Minibinder variants against FliM

The target was the flagellar motor switch protein FliM from Caulobacter vibrioides.

Target sequence: MADELDDQAAMAQWASENPPGGGEGVNEFGDFSGGMGGWDDGGGDGASERILNQDEIDSLLGFDLSGDGSDDRTGIRAIINSALVSYERLPMLEIVFDRLVRLMTTSLRNFTSDNVEVSLDNISSIRFGDYLNSIPLPAILAVFRAEELDNYGLLTVDSNLIYSIVDVLLGGRRGTAAMRIEGRPYTTIERVLVQRMIEVVLHDLKSAFEPLHPVSFSLDRLETNPRFAAIARPANAAILVKLRIDMEDRGGRIELLLPYATLEPIRKMLLQQFMGEKFGRDNIWEGHLATELWTTQMEVRAVLDEQQVPLSRVLNMQVGDTLMLNATPDSLVELRAGAIPLTRGRMGRRNHSIAVRAEAPLTPAAKKAVQKLK

Starting minibinder: SDEELEEIKQRVSELRDKIEQLKERLEEAGDPELLRKLVEEIWELLLEVWALWIELLSLEEGDPEELDKLAEELQELEEEIRKLFYEVMEMRQG

Modelled complex:
Amino acid sequence: MADELDDQAAMAQWASENPPGGGEGVNEFGDFSGGMGGWDDGGGDGASERILNQDEIDSLLGFDLSGDGSDDRTGIRAIINSALVSYERLPMLEIVFDRLVRLMTTSLRNFTSDNVEVSLDNISSIRFGDYLNSIPLPAILAVFRAEELDNYGLLTVDSNLIYSIVDVLLGGRRGTAAMRIEGRPYTTIERVLVQRMIEVVLHDLKSAFEPLHPVSFSLDRLETNPRFAAIARPANAAILVKLRIDMEDRGGRIELLLPYATLEPIRKMLLQQFMGEKFGRDNIWEGHLATELWTTQMEVRAVLDEQQVPLSRVLNMQVGDTLMLNATPDSLVELRAGAIPLTRGRMGRRNHSIAVRAEAPLTPAAKKAVQKLK
Amino acid sequence: SDEELEEIKQRVSELRDKIEQLKERLEEAGDPELLRKLVEEIWELLLEVWALWIELLSLEEGDPEELDKLAEELQELEEEIRKLFYEVMEMRQG
Repeated sequence: MADELDDQAAMAQWASENPPGGGEGVNEFGDFSGGMGGWDDGGGDGASERILNQDEIDSLLGFDLSGDGSDDRTGIRAIINSALVSYERLPMLEIVFDRLVRLMTTSLRNFTSDNVEVSLDNISSIRFGDYLNSIPLPAILAVFRAEELDNYGLLTVDSNLIYSIVDVLLGGRRGTAAMRIEGRPYTTIERVLVQRMIEVVLHDLKSAFEPLHPVSFSLDRLETNPRFAAIARPANAAILVKLRIDMEDRGGRIELLLPYATLEPIRKMLLQQFMGEKFGRDNIWEGHLATELWTTQMEVRAVLDEQQVPLSRVLNMQVGDTLMLNATPDSLVELRAGAIPLTRGRMGRRNHSIAVRAEAPLTPAAKKAVQKLK
Repeated sequence: SDEELEEIKQRVSELRDKIEQLKERLEEAGDPELLRKLVEEIWELLLEVWALWIELLSLEEGDPEELDKLAEELQELEEEIRKLFYEVMEMRQG
């Protein structure tokens, strides 16, 4: 539905409309991680400004002249929803990166023989040039290729993680104290160890994408100077994924950057409202949905009646019109969470508020949803 | 330490045998599911080579020439495994 906002066009528009002009604004955006819904939180200044400024200007100049009728599909709300929708309308990316985090926790534990936890801090949108300017140096930047997508991505490892990985793998005590000196070039051994960790992450990324679309990720090169990691034009939009790696009293961050141009061949799959069929075989989708139901507050609706009426009657409805319901004051109402009927109940009053008292057990559909949590 | 070095040498020999077995299975492979399995098996061999390399670096004692020679052998195995890995990936892409 909101997917009718031409999710294809929105992603392509994002990639094409991010000019190089935003050079120094990225650090605001990079530090604003108010939660995993960063694009919706209204605080994503970099991503929102990039997208909203250009599309917003075009909308203000063009759409006010047309009047009504255009605000449903091409108006300012459609543009804003298109820019914000890349997260809510791309549930597949969230699922992929949730899977990535779990795979990386296992793989990095095996790689380091240490207790490692990987968590997803943030998924957001950023202009490529702003990202490159925001990277705290020193760091290692891995340019990698998404083979089936015939394009590139970037993986950045911060200095804390570099030293943490080297320390864990080489046993800290043995002659490695000098590796903690900030600002020096990384040694050949340090680069090899970090490269191998990066290749483990890229293999996990392949596995995370596999239920959606097989994509292989191969390391192209390592860089320490961001100027040599220019895989996209500075104005191009990209998805930035921030991962935190915790290792007892140390660790660091990995940042994964995927230009929208890189994702273009599979954008329809990323934008689809997944119904569970592609992920049904491994139960990741069902487990994710069940976890969301248990841990989030959800909207419950009390439905008095549902009717089909002619569209013309709806469009011509005015204040004072009457719509007859197939319900009486004594009729039971249906409580729903989204499309799932929960139970039926009787309306009444409790503590000066309207209330619904459940009069029936949970429906089979609701019980079935709960059962799949086990 | 001589025991640790001999264990590493034995594991290197086992890796070579596994690589040769994978080469044989690859010549017979045409099934997408078998290719997927081969990718994961080749990846596991690469992880083993890396584990051995880290173990070799962690040896504090030993003849430096012998250690360098074994490190070069591990590098050769890694190159061979990567070659197989890319070959299988090309076959999966068609």

All structures and binding outcomes here were computed, and none was tested by experiment.

Round 1 made the mutation S58->K in binder helix 2, and predicted binding was much stronger. The serine had only grazed target R174. The lysine lay against target L170 and R173, hydrogen-bonded to the backbone of L169 and made a backbone hydrogen bond with R173. Its long carbon chain and terminal amine probably suited a patch offering both a leucine and exposed backbone. Binder R36 lost its salt bridge to target E210. This variant became the working design.

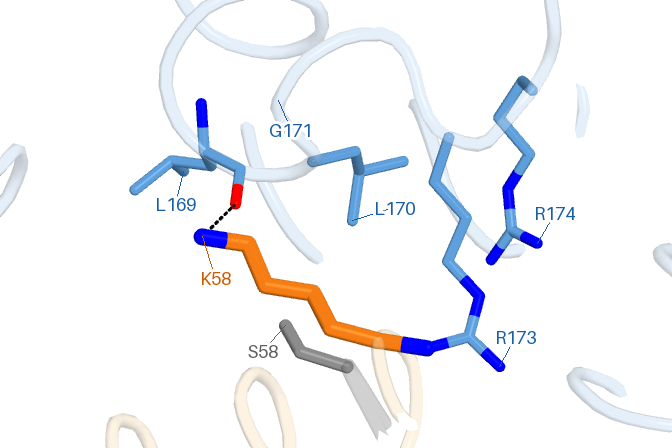
S58->K near target L169, L170, R173 and R174, with the old side chain in gray, the new one in orange and target residues in blue. Only one of the repeated predictions is pictured each time, with dashes for its possible hydrogen bonds; the text counts only contacts that most of the models share.

Round 2 tried L57->F, one position earlier on helix 2, and gave far weaker predicted binding. The leucine had made a backbone hydrogen bond with target R173, but with phenylalanine the binder could not be placed reliably. The rigid ring may have been too bulky there, though a backbone contact alone did not explain the loss. The mutation was dropped.

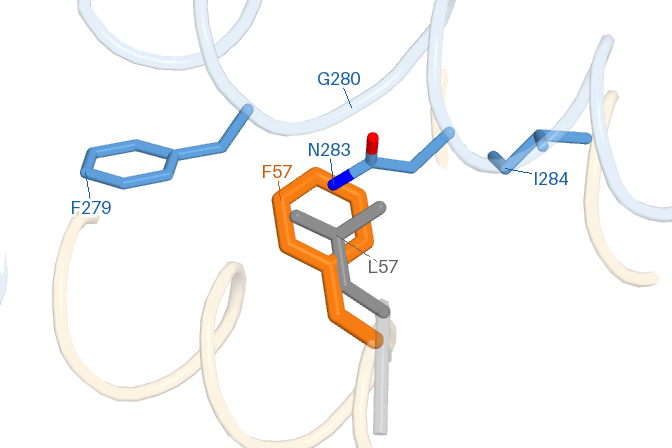
L57->F, with the old binder laid onto the new pose, near target F279, G280, N283 and I284.

With I54->R in round 3, predicted binding weakened sharply. On helix 2, I54 had rested against target L169 and L193, and the arginine variant had no dependable binding mode. Putting a charge against these leucines was the likely cost. The working design kept I54.

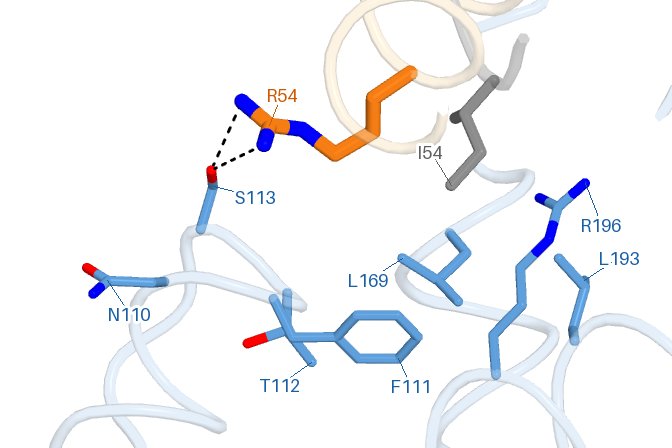
I54->R with target N110, F111, L169, L193 and R196.

Round 4 tested Q75->Y/M89->Q in helix 3, leaving predicted binding essentially unchanged. Q75 had lacked a steady partner, whereas the tyrosine packed against target Q13, W14 and E17 and hydrogen-bonded to Q13, S16 and E17. Binder Q89 hydrogen-bonded to target S216, which the methionine had only brushed. The binder shifted, so that its R36 regained target E210 and its W53 met target A10, while its L57 and K58 lost their links to target R173 and L169. Gains and losses may have cancelled, and neither mutation was kept.

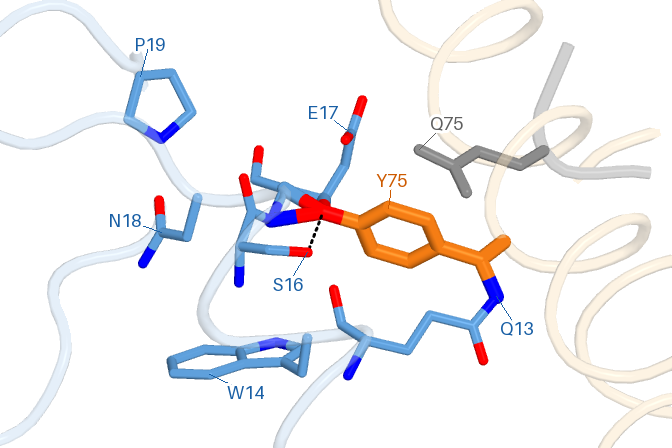
Q75->Y with target Q13, W14, S16 and E17.

In round 5, Q75->W/M89->D made no appreciable difference to predicted binding. The tryptophan found no lasting contact, while the aspartate formed a salt bridge with target K206 and a hydrogen bond with S216. The pose moved, with binder W53 trading target V192 for I189 and binder R36 pairing with target E210. A backbone hydrogen bond between binder L57 and target R173 gave way to one between binder L59 and target R174. The new charge pairs brought no net benefit in this setting, and the working design stood.

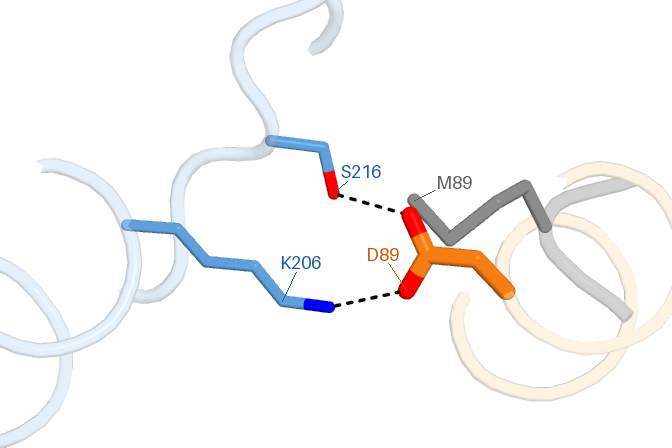
M89->D with target K206 and S216.

Round 6 introduced I54->D, and predicted binding was much weaker. The isoleucine's packing against target L169 and L193 was replaced by no convincing pose at all. Both charges had now fared badly here, which suggested that the leucines needed a nonpolar partner. I54 stayed.

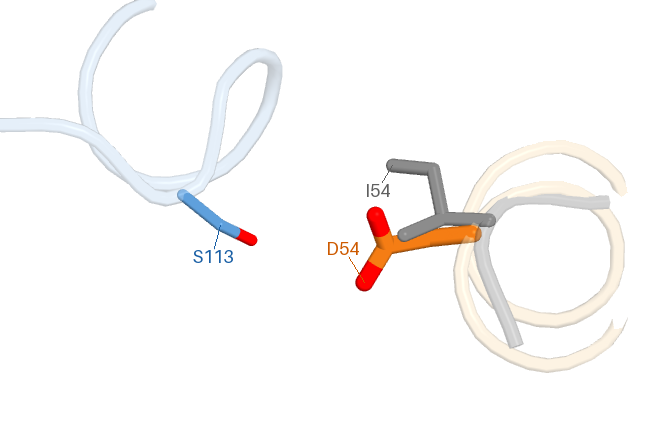
I54->D, with the old binder overlaid on the new pose, beside target S113.

Round 7 paired helices 2 and 3 in A51->K/M89->E, and predicted binding came out stronger. Binder position 51 had no steady contact before or after. E89 replaced the methionine's glancing touch on target S216 with a salt bridge to target K206, while binder K58 lost its hydrogen bond to the backbone of target L169. Aspartate had also reached K206 without a net gain, so the longer glutamate may have made the pair more comfortably, but the accompanying mutations differed and its share could not be isolated. Both mutations entered the working design.

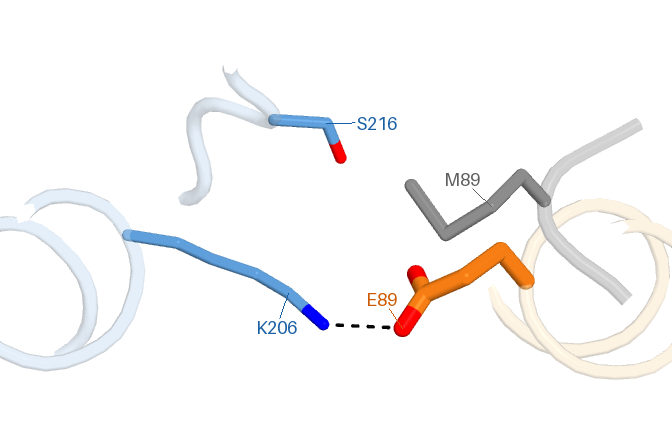
M89->E with target K206 and S216.

V39->T/W50->Y, both on helix 2, made predicted binding far weaker in round 8. V39 had scarcely reached target K206, whereas W50 had packed against target F111, R196 and E199. The variant had no trustworthy placement. Loss of the broad indole ring, which can cover an aromatic neighbor and the carbon stems of charged residues together, seemed the likelier cause, although neither mutation was tested alone. Both were discarded.

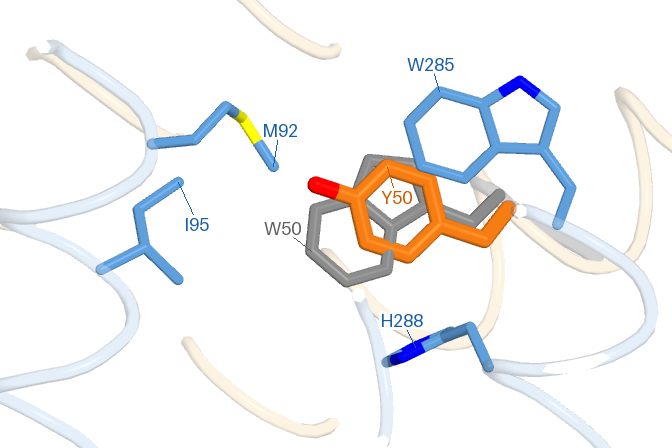
W50->Y, with the old binder laid onto the new pose, near target M92, I95, W285 and H288.

Round 9 tried V39->K/W43->H, and predicted binding fell steeply. Binder W43 had lain across target E199, V200 and H203, with binder V39 at the edge of target K206. No reliable complex emerged afterwards. Histidine offered less packing surface, and lysine would have brought a like charge toward K206, so either could have contributed. The working design was unchanged.

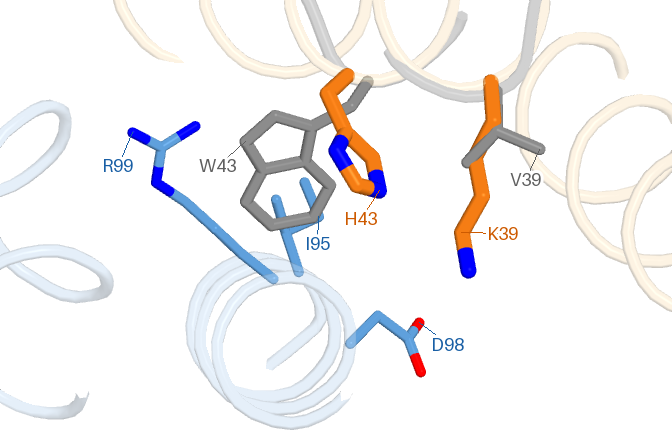
V39->K/W43->H, with the old binder superposed on the new pose, near target I95, D98 and R99.

For K58->E/E89->M in round 10, the prediction was much weaker binding. Binder K58 had been packing against target L170, and binder E89 had paired with target K206. The variant had no well-defined pose. Methionine at 89 had been tolerated in earlier designs, which cast suspicion on the charge reversal at 58 without proving it responsible. Neither mutation was carried forward.

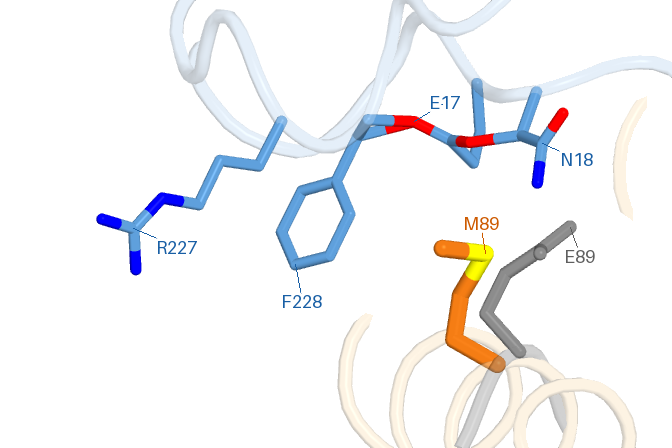
E89->M, with the old binder laid onto the new pose, near target E17, N18, R227 and F228.

Round 11 tested V39->A/L57->Q, and predicted binding was probably weaker. Alanine gave up the valine's faint contact with target K206. Binder L57, which by now packed against target I189, became a glutamine that only skimmed I189 and L170, and binder F85 came away from target H203. Binder E4 and E60 gained salt bridges to target R173 and R174 respectively, and binder K58 recovered its hydrogen bond to the target L169 backbone. These polar gains apparently did not repay the lost packing, and the pair was set aside.

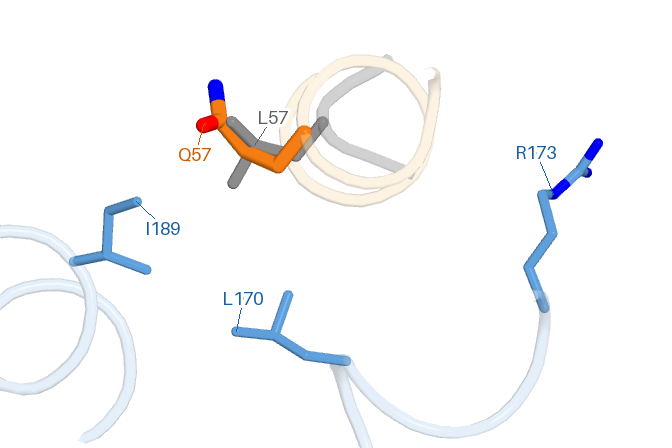
L57->Q with target L170, R173 and I189.

In round 12, V39->E/Q93->R strengthened predicted binding. On helix 2, E39 turned a marginal contact with target K206 into a salt bridge. At the end of helix 3, Q93 had hydrogen-bonded to target E148, whereas the arginine packed against E148, formed a salt bridge with it and hydrogen-bonded to target S216. Each new side chain met an opposite charge, so both plausibly helped, though their effects were not separated. The working design took both.

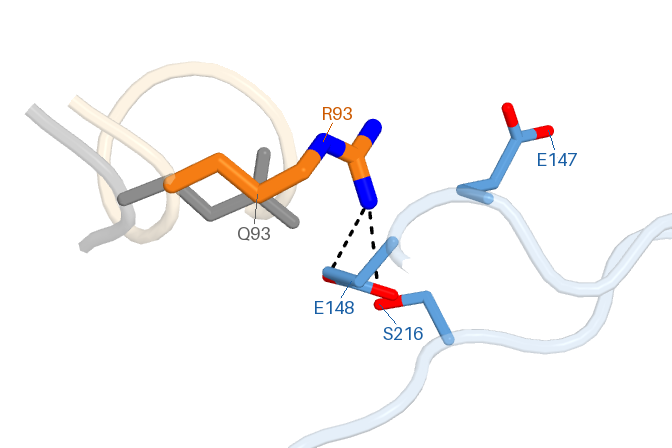
Q93->R with target E147, E148 and S216.

Round 13 applied E39->V/W43->M, which left predicted binding far weaker. Binder E39 had held target K206 and binder W43 had covered target E199, V200 and H203, and without them the binder's position was uncertain. Earlier designs had docked with valine at 39, so the swap of a flat ring for a slim, flexible methionine was the more likely problem. The pair was rejected.

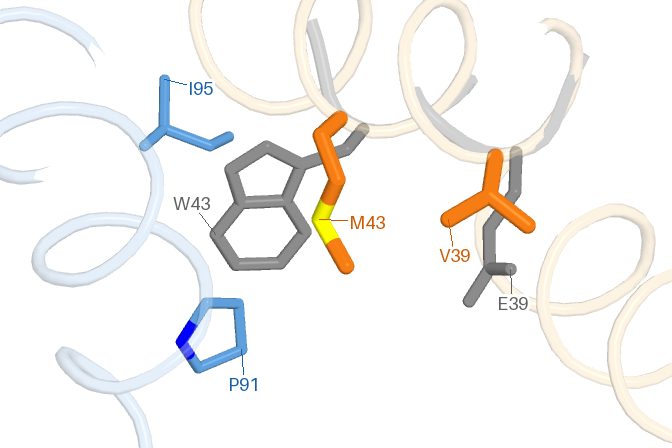
E39->V/W43->M, with the old binder overlaid on the new pose, near target P91 and I95.

Round 14 combined W50->Y/K58->W, and predicted binding was greatly weakened. Binder W50 had sat against target F111, R196 and E199, and binder K58 against target L170. No credible pose replaced that arrangement. Both variants carrying Y50 had now lost their footing, consistent with a need for tryptophan there, although a bulky ring at 58 could also have interfered. Neither mutation was kept.

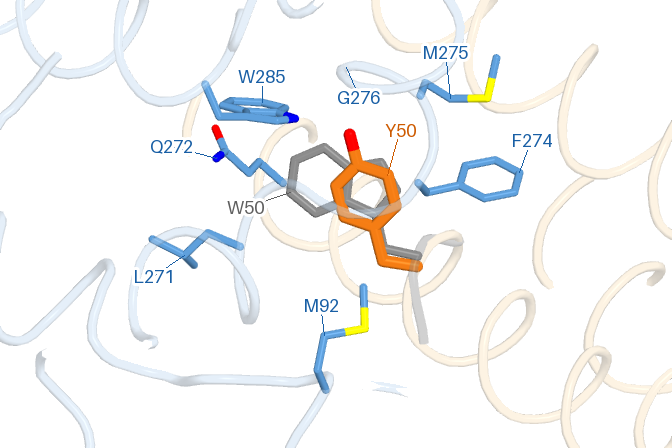
W50->Y, with the old binder laid onto the new pose, near target M92, L271, F274, M275 and W285.

The best variant overall was the working design from round 12. It differed from the start by V39->E/A51->K/S58->K/M89->E/Q93->R, and had much stronger predicted binding and a confidently modelled interface.

Its sequence: SDEELEEIKQRVSELRDKIEQLKERLEEAGDPELLRKLEEEIWELLLEVWKLWIELLKLEEGDPEELDKLAEELQELEEEIRKLFYEVEEMRRG

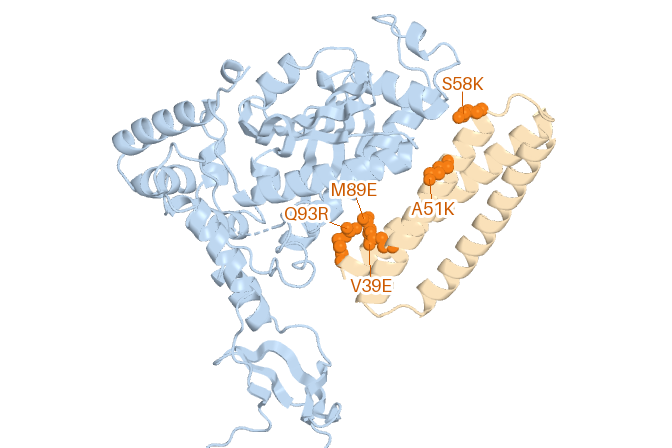
The whole final complex, with the target in pale blue, the binder in pale orange and the side chains that differ from the start as orange spheres.

The predictions favored a core of large nonpolar side chains along binder helix 2. W43 lay on target E199, V200 and H203, W50 on target F111, R196 and E199, and W53, which was never varied, on target I189, V192 and R196. Aliphatic residues continued the stripe, with I54 on target L169 and L193 and L57 on target I189. Lysine at 58, against target L170, gave the only gain traceable to a single mutation.

Around that core, the predictions favored complementary charges: glutamates at binder 39 and 89 for target K206, and arginine at binder 93 for target E148 and S216. Binder E78, R82 and R92 paired with target R196, E199 and E210 respectively, although R92 also sat near the like charge of target K206. In the final model, binder F85 rested on target H203 and binder K51 hydrogen-bonded to target N110.

The predictions disfavored either charge at binder 54 and phenylalanine at 57. On the evidence of paired mutations only, they also disfavored smaller side chains at 43 and 50, glutamate or tryptophan at 58, and possibly lysine at 39 and glutamine at 57. Extra contacts at the rim brought no predicted gain when they came with a shifted pose.